The target is a SnoaL-like domain-containing protein.

Target sequence: MNKDAMSVFNAYNDALIKGDFAGVFETMTDDIKWHQPGSNPLSGVALGKKALGEHLGKFAEKSNGTFKVLTNWVSSNGCFVAANVNFVAEHSNGDRLDMNGIDLFRIENGLIQEVWLFSSKQDIEDNFWR

Starting minibinder sequence: SAREAEVRAVFKQQASMIKYFLREYRKAKKAGDKKDAAELLEVVRFLVRVLRGYMKRNADVLKEEDLEKVLQ

This is the structural model for those sequences.
């Protein structure tokens, strides 16, 4: 029996909190789809772990390593997990991002298959990452 | 200090991702999958460049030997 969706999400989130990105990637399928919202240089779909690794590297570069995500609360329905999150970052130019959002996970066969990120104020986030 | 602890946490976080893709690279090489290995190595090289940039900005805390240990 595969792990249920919440158990997989908890493993993902525990690894994320610890900064254990090897553990984060272990919770995902090789062909994961990662949907970054908006119209900024980081927006779009990262398909597969290689593309996602590069995507996360770009976040680390633009934020000087300060990008963090905090999960406030979580709800699940079948294979979907919806996490209310707060994300923060400090741009190298001193600008600060502190925004709420929703991360939606589709989790099947014990692995994260697809993720959609939703930002509460997309135009502000787009300007921050420009 | 709190700043030094944060700098080391960021290093560990990025190093963790590099180590993951290095492990995948070594597996692809061992399996003879030359295309996959080449693509994985490109990911590793990019992430190392990002980490080196961070290390330069925090050279009072982070030393090149720290990265050498990650790449072993």
């Amino acid at each position: 029996m595969n792990k249920d969706a919440m158990s997989v999400f908890n493993a993902y989130n525990d690894a994320l909190i610890k900064g254990d990105f090897a553990g984060v990637f272990e919770t995902m399928t090789d062909d994961i789809k990662w949907h970054q919202p908006g119209s900024n240089p980081l927006s779009g779909v990262a398909l597969g772990k290689k593309a996602l690794g590069e995507h996360l590297g770009k976040f680390a570069e633009k934020s000087n390593g300060t990008f963090k995500v905090l999960t406030n609360w979580v709800s699940s329905n079948g294979c979907f997990v919806a996490a209310n999150v707060n994300f923060v970052a400090e741009h190298s130019n001193g600008d600060r991002l502190d925004m709420n959002g929703i991360d939606l996970f589709r989790i099947e066969n014990g692995l994260i298959q697809e993720v959609w990120l939703f930002s509460s104020k997309q135009d502000i986030e787009d300007n921050f990452w420009r | 200090s709190a700043r030094e602890a944060e700098v080391r946490a960021v290093f560990k976080q990025q190093a963790s991702m590099i180590k993951y893709f290095l492990r995948e690279y070594r597996k692809a090489k061992k399996a003879g999958d030359k295309k996959d290995a080449a693509e994985l190595l490109e990911v590793v090289r990019f992430l190392v460049r990002v980490l080196r940039g961070y290390m330069k900005r925090n050279a009072d805390v982070l030393k090149e030997e720290d990265l050498e240990k990650v790449l072993q």

All structures and binding effects described here are predicted by computation, and none has been measured.

## Variant 1: positions 36 and 57

Q: The template, meaning the best design so far, is at first the starting binder. Can D to N at position 36, with R to H at position 57, be regarded as beneficial for binding?

A: No, the pair is predicted to be detrimental, and the template stays. In the binder's second helix, D36 forms a salt bridge with target K50, which neutral asparagine reduces to a hydrogen bond. R57 packs and hydrogen-bonds against target N64, which the shorter histidine hardly reaches. Either loss could be responsible.

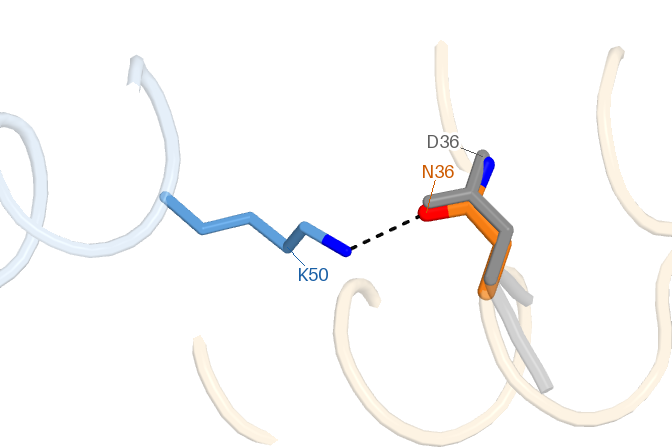
D to N at position 36 is shown by target K50, with the old side chain gray, the new one orange and target residues blue. Throughout, dashed lines are the polar contacts of just the one model drawn; a bond that most other predictions lack is treated as absent in the text.

## Variant 2: positions 21 and 47

Q: Do F to K at position 21 and L to K at position 47 leave affinity intact?

A: No, predicted affinity drops sharply, and neither is kept. Binder F21, in the first helix, lies against target F25, K49, K50 and G53, while binder L47, in the second, only grazes target G53 and G57. The variant has no reliable bound structure. Replacing a well-packed ring with a positive charge beside target lysines is a plausible cause, though the substitutions are not separated.

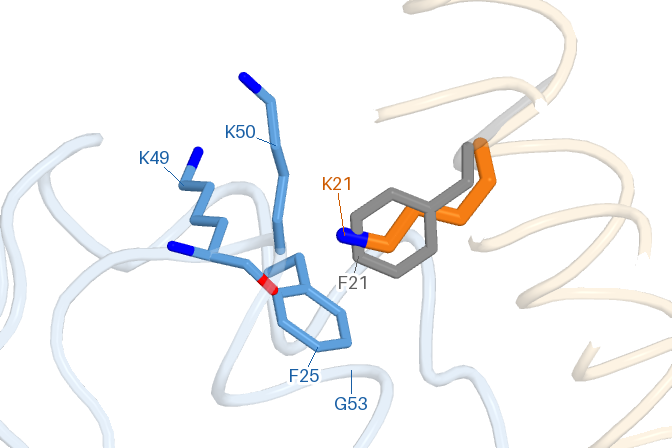
F to K at position 21 is overlaid on the template's pose, with target F25, K49, K50 and G53.

## Variant 3: position 20

Q: Relative to the template, would Y to F at position 20 be expected to raise or lower binding?

A: Lower it, most likely by a wide margin, so tyrosine stays. Binder Y20, in the first helix, rests on target A22, F25, E26 and K49 and hydrogen-bonds to K49. Phenylalanine lacks the hydroxyl and loses both that bond and the E26 contact, while binder F46 slips off target K58. These losses may together explain the drop in this template.

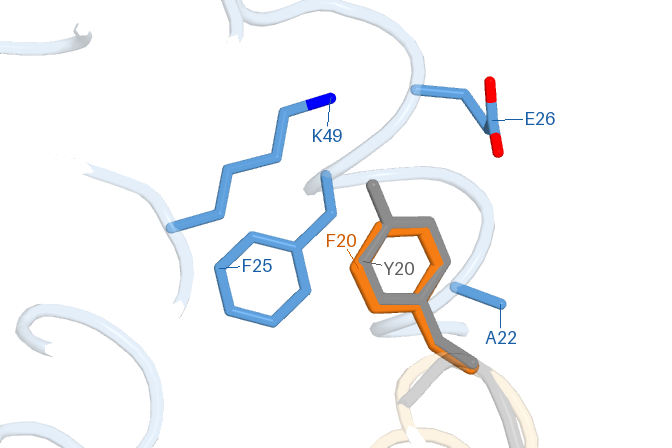
Y to F at position 20 is shown with target A22, F25, E26 and K49.

## Variant 4: positions 10 and 40

Q: Is V to I at position 10, with L to N at position 40, deleterious to binding?

A: No, the pair is predicted to be advantageous, and this variant becomes the template. In the first helix, isoleucine sits against target G65 as valine did, and its extra carbon may cover that loop better. In the second, asparagine gives up most of leucine's packing on target K50. The contacts show no clear gain, and neither substitution can be credited alone.

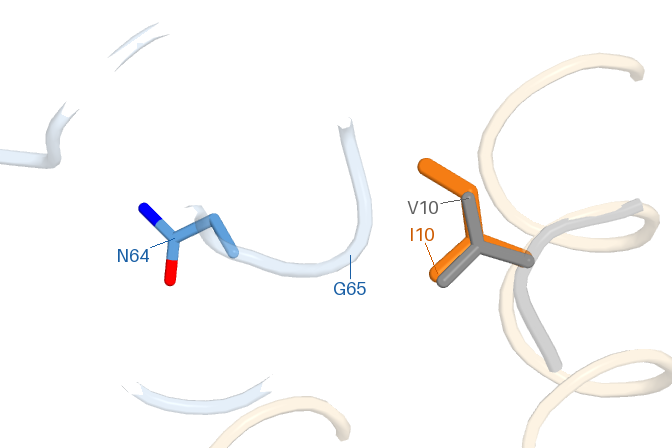
V to I at position 10 is shown with target N64 and G65.

## Variant 5: positions 10 and 13

Q: Say whether I to E at position 10, with Q to W at position 13, hurts or helps binding.

A: The pair is predicted to hurt and is set aside. Glutamate still meets target G65, but puts a charge where a nonpolar group was. Tryptophan, in the first helix, keeps glutamine's contacts with target G19 and F21 and adds L16 and V24. However, binder M17 leaves target F25 and L56, and binder R23 loses its salt bridge to target E26. The bulky ring may gain contacts at its neighbours' expense.

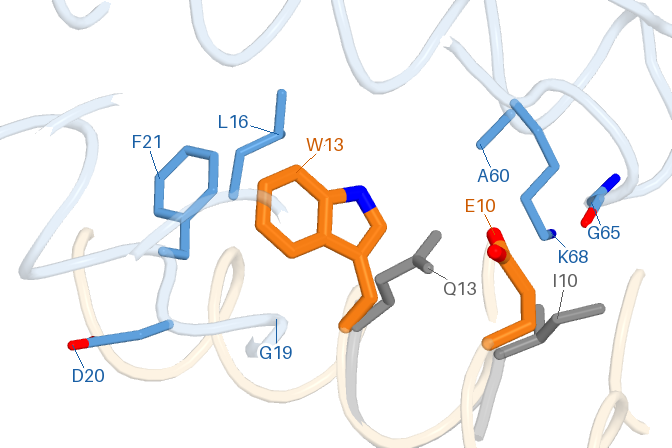
Q to W at position 13 and I to E at position 10 are shown with target residues including L16, G19, F21 and G65.

## Variant 6: position 20

Q: On the template carrying I10 and N40, can Y to F at position 20 be regarded as beneficial?

A: No, it is predicted to be inconsequential, and Y20 is retained. The ring stays on target A22, F25 and K49, and the hydrogen bond to K49 again disappears. That bond alone therefore seems unable to explain variant 3. Here the tyrosine has no packing on target E26 to lose, which may partly account for the difference.

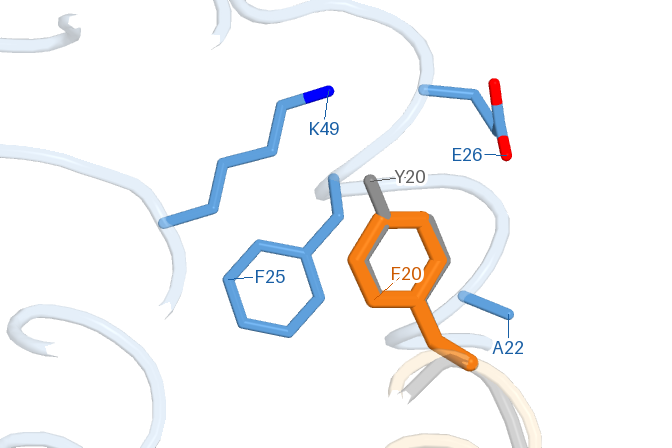
Y to F at position 20 is shown with target A22, F25, E26 and K49.

## Variant 7: position 12

Q: Does K to S at position 12 leave affinity intact?

A: Yes, predicted affinity is intact, and the template stands. Lysine and serine at this first-helix position both merely brush target G19, so there is probably little to lose.

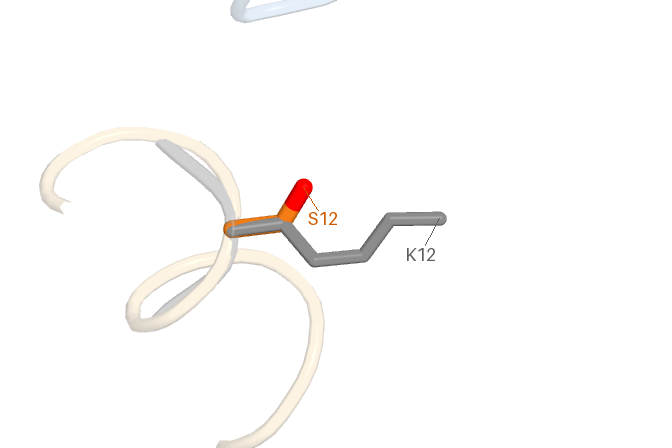
K to S at position 12 is shown, with no target residue near enough to draw.

## Variant 8: positions 36 and 40

Q: Would D to E at position 36, with N to D at position 40, be expected to raise or lower binding?

A: Neither; predicted binding is about the same, and the pair is not adopted. Glutamate preserves the salt bridge to target K50, suggesting that either acid can serve. Aspartate, like asparagine, scarcely meets K50, so its charge finds no close partner.

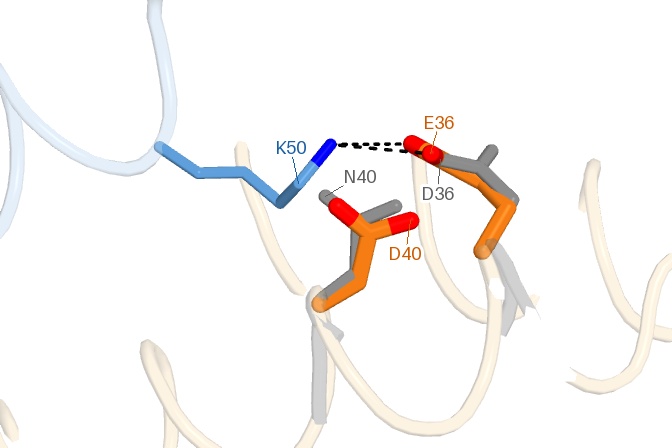
D to E at position 36 and N to D at position 40 are shown with target K50.

## Variant 9: position 46

Q: Is F to R at position 46 deleterious to binding?

A: Yes, it is predicted to be deleterious, and the template is unchanged. Binder F46, in the second helix, lies across target E54, G57 and K58. Arginine holds only E54 and forms no salt bridge in return, and the bridge from binder R23 to target E26 also goes. A flat ring probably covers the helix surface at the glycine better than a flexible, charged chain.

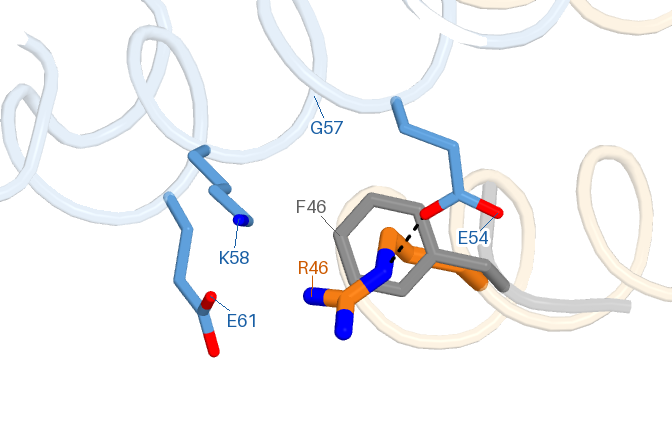
F to R at position 46 is shown with target E54, G57, K58 and E61.

## Variant 10: position 21

Q: Say whether F to S at position 21 hurts or helps binding.

A: It hurts badly in the prediction and is discarded. No dependable bound structure emerges once the ring lying on target F25, K49, K50 and G53 is gone. Serine adds no charge, so this lone substitution suggests that the large nonpolar surface itself matters.

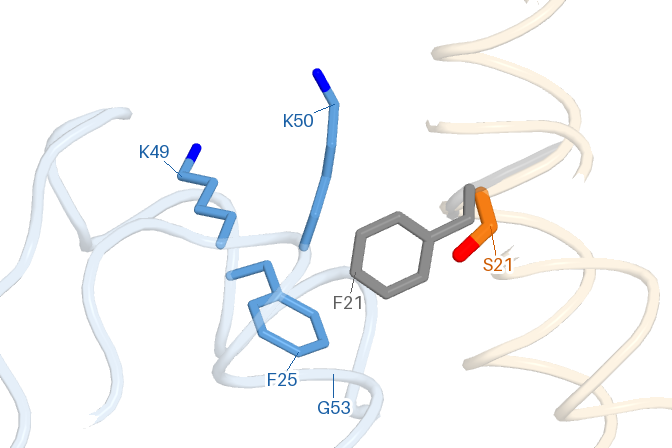
F to S at position 21 is overlaid on the template's pose, with target F25, K49, K50 and G53.

## Variant 11: positions 13 and 57

Q: Can Q to W at position 13, with R to S at position 57, be regarded as beneficial?

A: No, the pair is predicted to be strongly detrimental and is dropped. Tryptophan adds a contact with target L16, but serine loses arginine's hydrogen bond to target N64, and the binder shifts. As in variant 5, binder M17 comes off target F25 and L56. The recurrence points to crowding by tryptophan, although neither variant tests it alone.

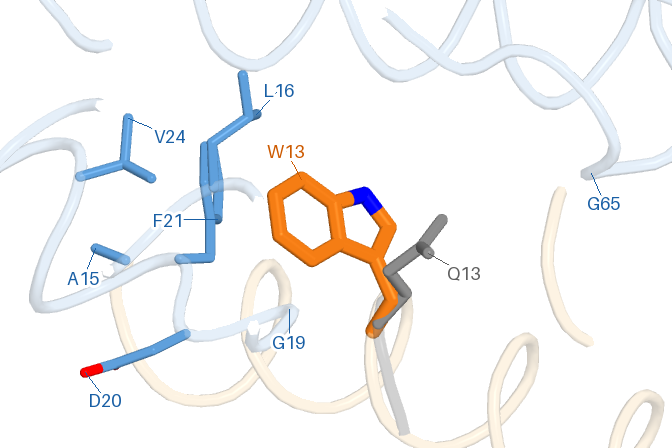
Q to W at position 13 is shown with target residues including L16, G19, D20 and F21.

## Variant 12: position 54

Q: Does Y to E at position 54 leave affinity intact?

A: No, predicted affinity falls steeply, so Y54 remains. This second-helix tyrosine rests on target N64, whereas glutamate only skims N64 and G65. A salt bridge appearing between binder E6 and target K68 does not compensate. The loop seems to suit a broad ring better than a smaller, charged group.

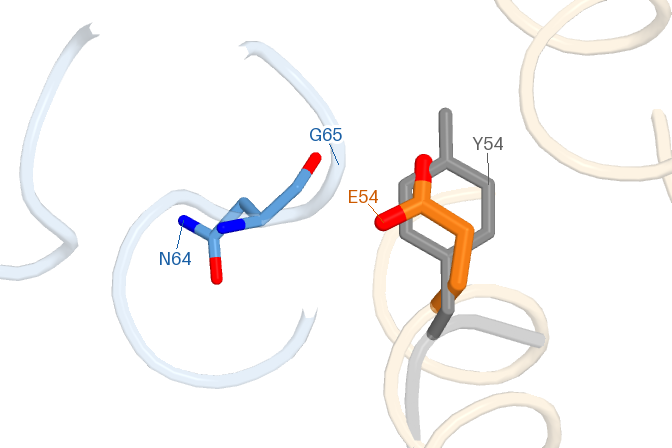
Y to E at position 54 is shown with target N64 and G65.

## Variant 13: positions 12 and 43

Q: Would K to N at position 12, with V to E at position 43, be expected to raise or lower binding?

A: Neither; it would likely leave binding unchanged, and the template stays. Position 12 remains marginal to target G19. Binder V43, in the second helix, nestles against target K50 and E54. Glutamate leaves K50 and hydrogen-bonds to the backbone of E54, but also approaches that residue's negative charge. Gain and cost may cancel.

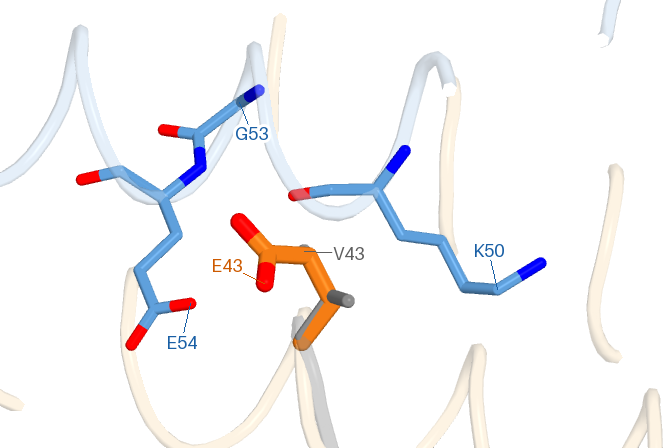
V to E at position 43 is shown with target K50, G53 and E54.

## Variant 14: position 49

Q: Is R to K at position 49 deleterious to binding?

A: No, it is predicted to be neutral, and it is not carried forward. Neither side chain makes lasting contact with the target from this second-helix position. The salt bridge from binder R23 to target E26 disappears, which suggests it is dispensable.

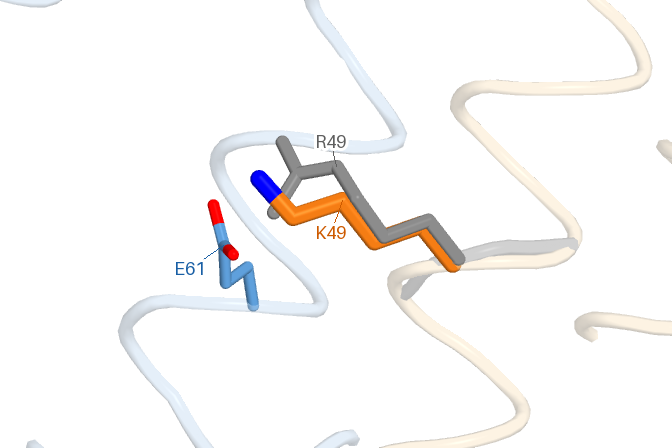
R to K at position 49 is shown with target E61.

## Variant 15: position 10

Q: Say whether I to N at position 10 hurts or helps binding.

A: It is predicted to hurt, so I10 stays. Asparagine still lies against target G65 and adds hydrogen bonds to that residue's backbone and to target K68. These may not repay the cost of taking an amide out of water. A preference for nonpolar residues here would also fit variants 4 and 5.

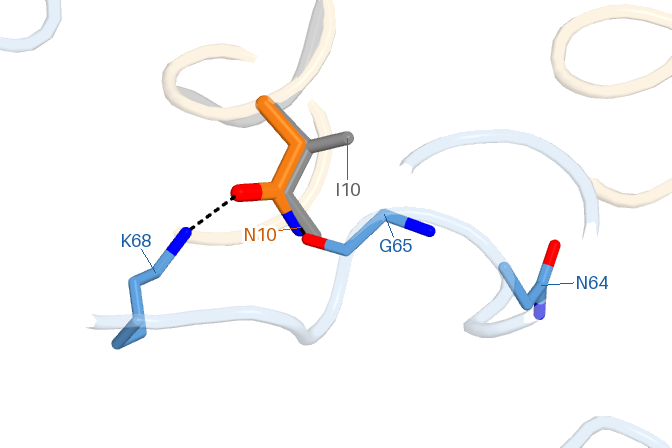
I to N at position 10 is shown with target N64, G65 and K68.

## Variant 16: positions 17 and 21

Q: Can M to Y at position 17, with F to I at position 21, be regarded as beneficial?

A: No, the pair is predicted to be severely detrimental and is rejected. In the template, binder M17 in the first helix fits against target F21, F25 and L56, and binder F21 shares the F25 contact. The variant cannot be placed reliably on the target. Tyrosine may be too bulky, or isoleucine a poor stand-in for a ring, or both.

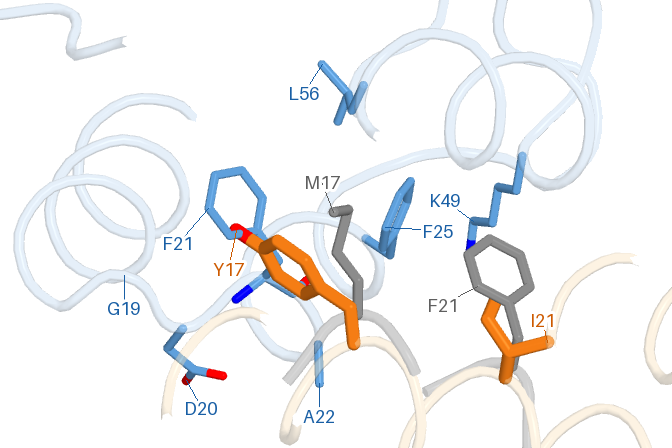
M to Y at position 17 and F to I at position 21 are overlaid on the template's pose, with target residues including F21, F25, K49 and L56.

## Variant 17: position 46

Q: Does F to Y at position 46 leave affinity intact?

A: Predicted affinity actually increases, and this variant becomes the template. Tyrosine keeps the ring on target E54 and G57, and gains hydrogen bonds to target E61 and the backbone of K58, in place of packing on K58. Unlike arginine, it adds polar interactions while preserving the aromatic surface, which probably explains the gain.

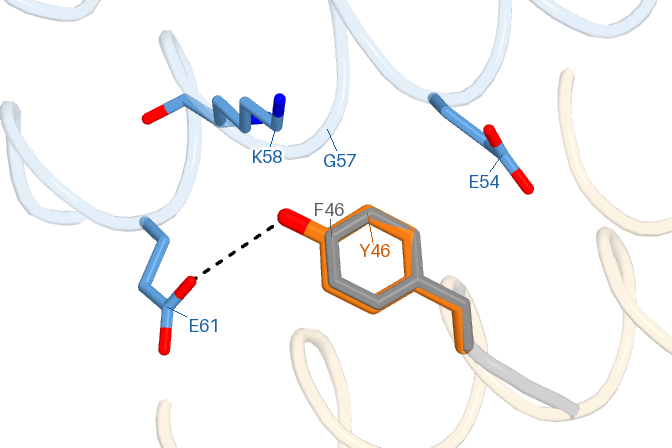
F to Y at position 46 is shown with target E54, G57, K58 and E61.

## What the target wants

Variant 17 is the best design overall, combining V to I at position 10, L to N at position 40 and F to Y at position 46. Its interface is modelled with confidence, and it is predicted to bind far better than the starting binder.

Final sequence: SAREAEVRAIFKQQASMIKYFLREYRKAKKAGDKKDAAENLEVVRYLVRVLRGYMKRNADVLKEEDLEKVLQ

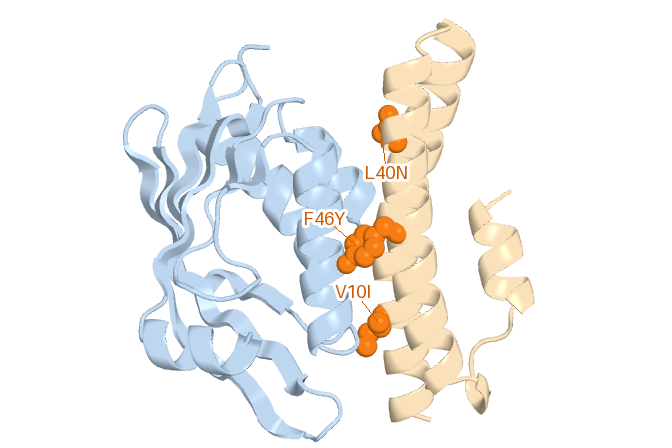
The final complex shows the target in pale blue, the binder in pale orange and the side chains that differ from the start as orange spheres.

In the binder's first helix, the predictions favor F21 against target F25 and G53, flanked by M17 and a ring at position 20, where tyrosine is the safer choice. They also favor nonpolar I10 on target G65. In the second helix, they favor Y46 reaching target E61 and Y54 on target N64. Evidence from paired substitutions tentatively supports an acid at position 36 for target K50 and R57 for target N64. Binder positions 12, 40, 43 and 49 appear more tolerant.

The predictions argue against removing the ring at binder position 21, replacing those at 46 or 54 with charged chains, placing a polar residue at 10 and, less certainly, putting tryptophan at 13. Added hydrogen bonds seem most useful when they preserve the nonpolar packing already in place.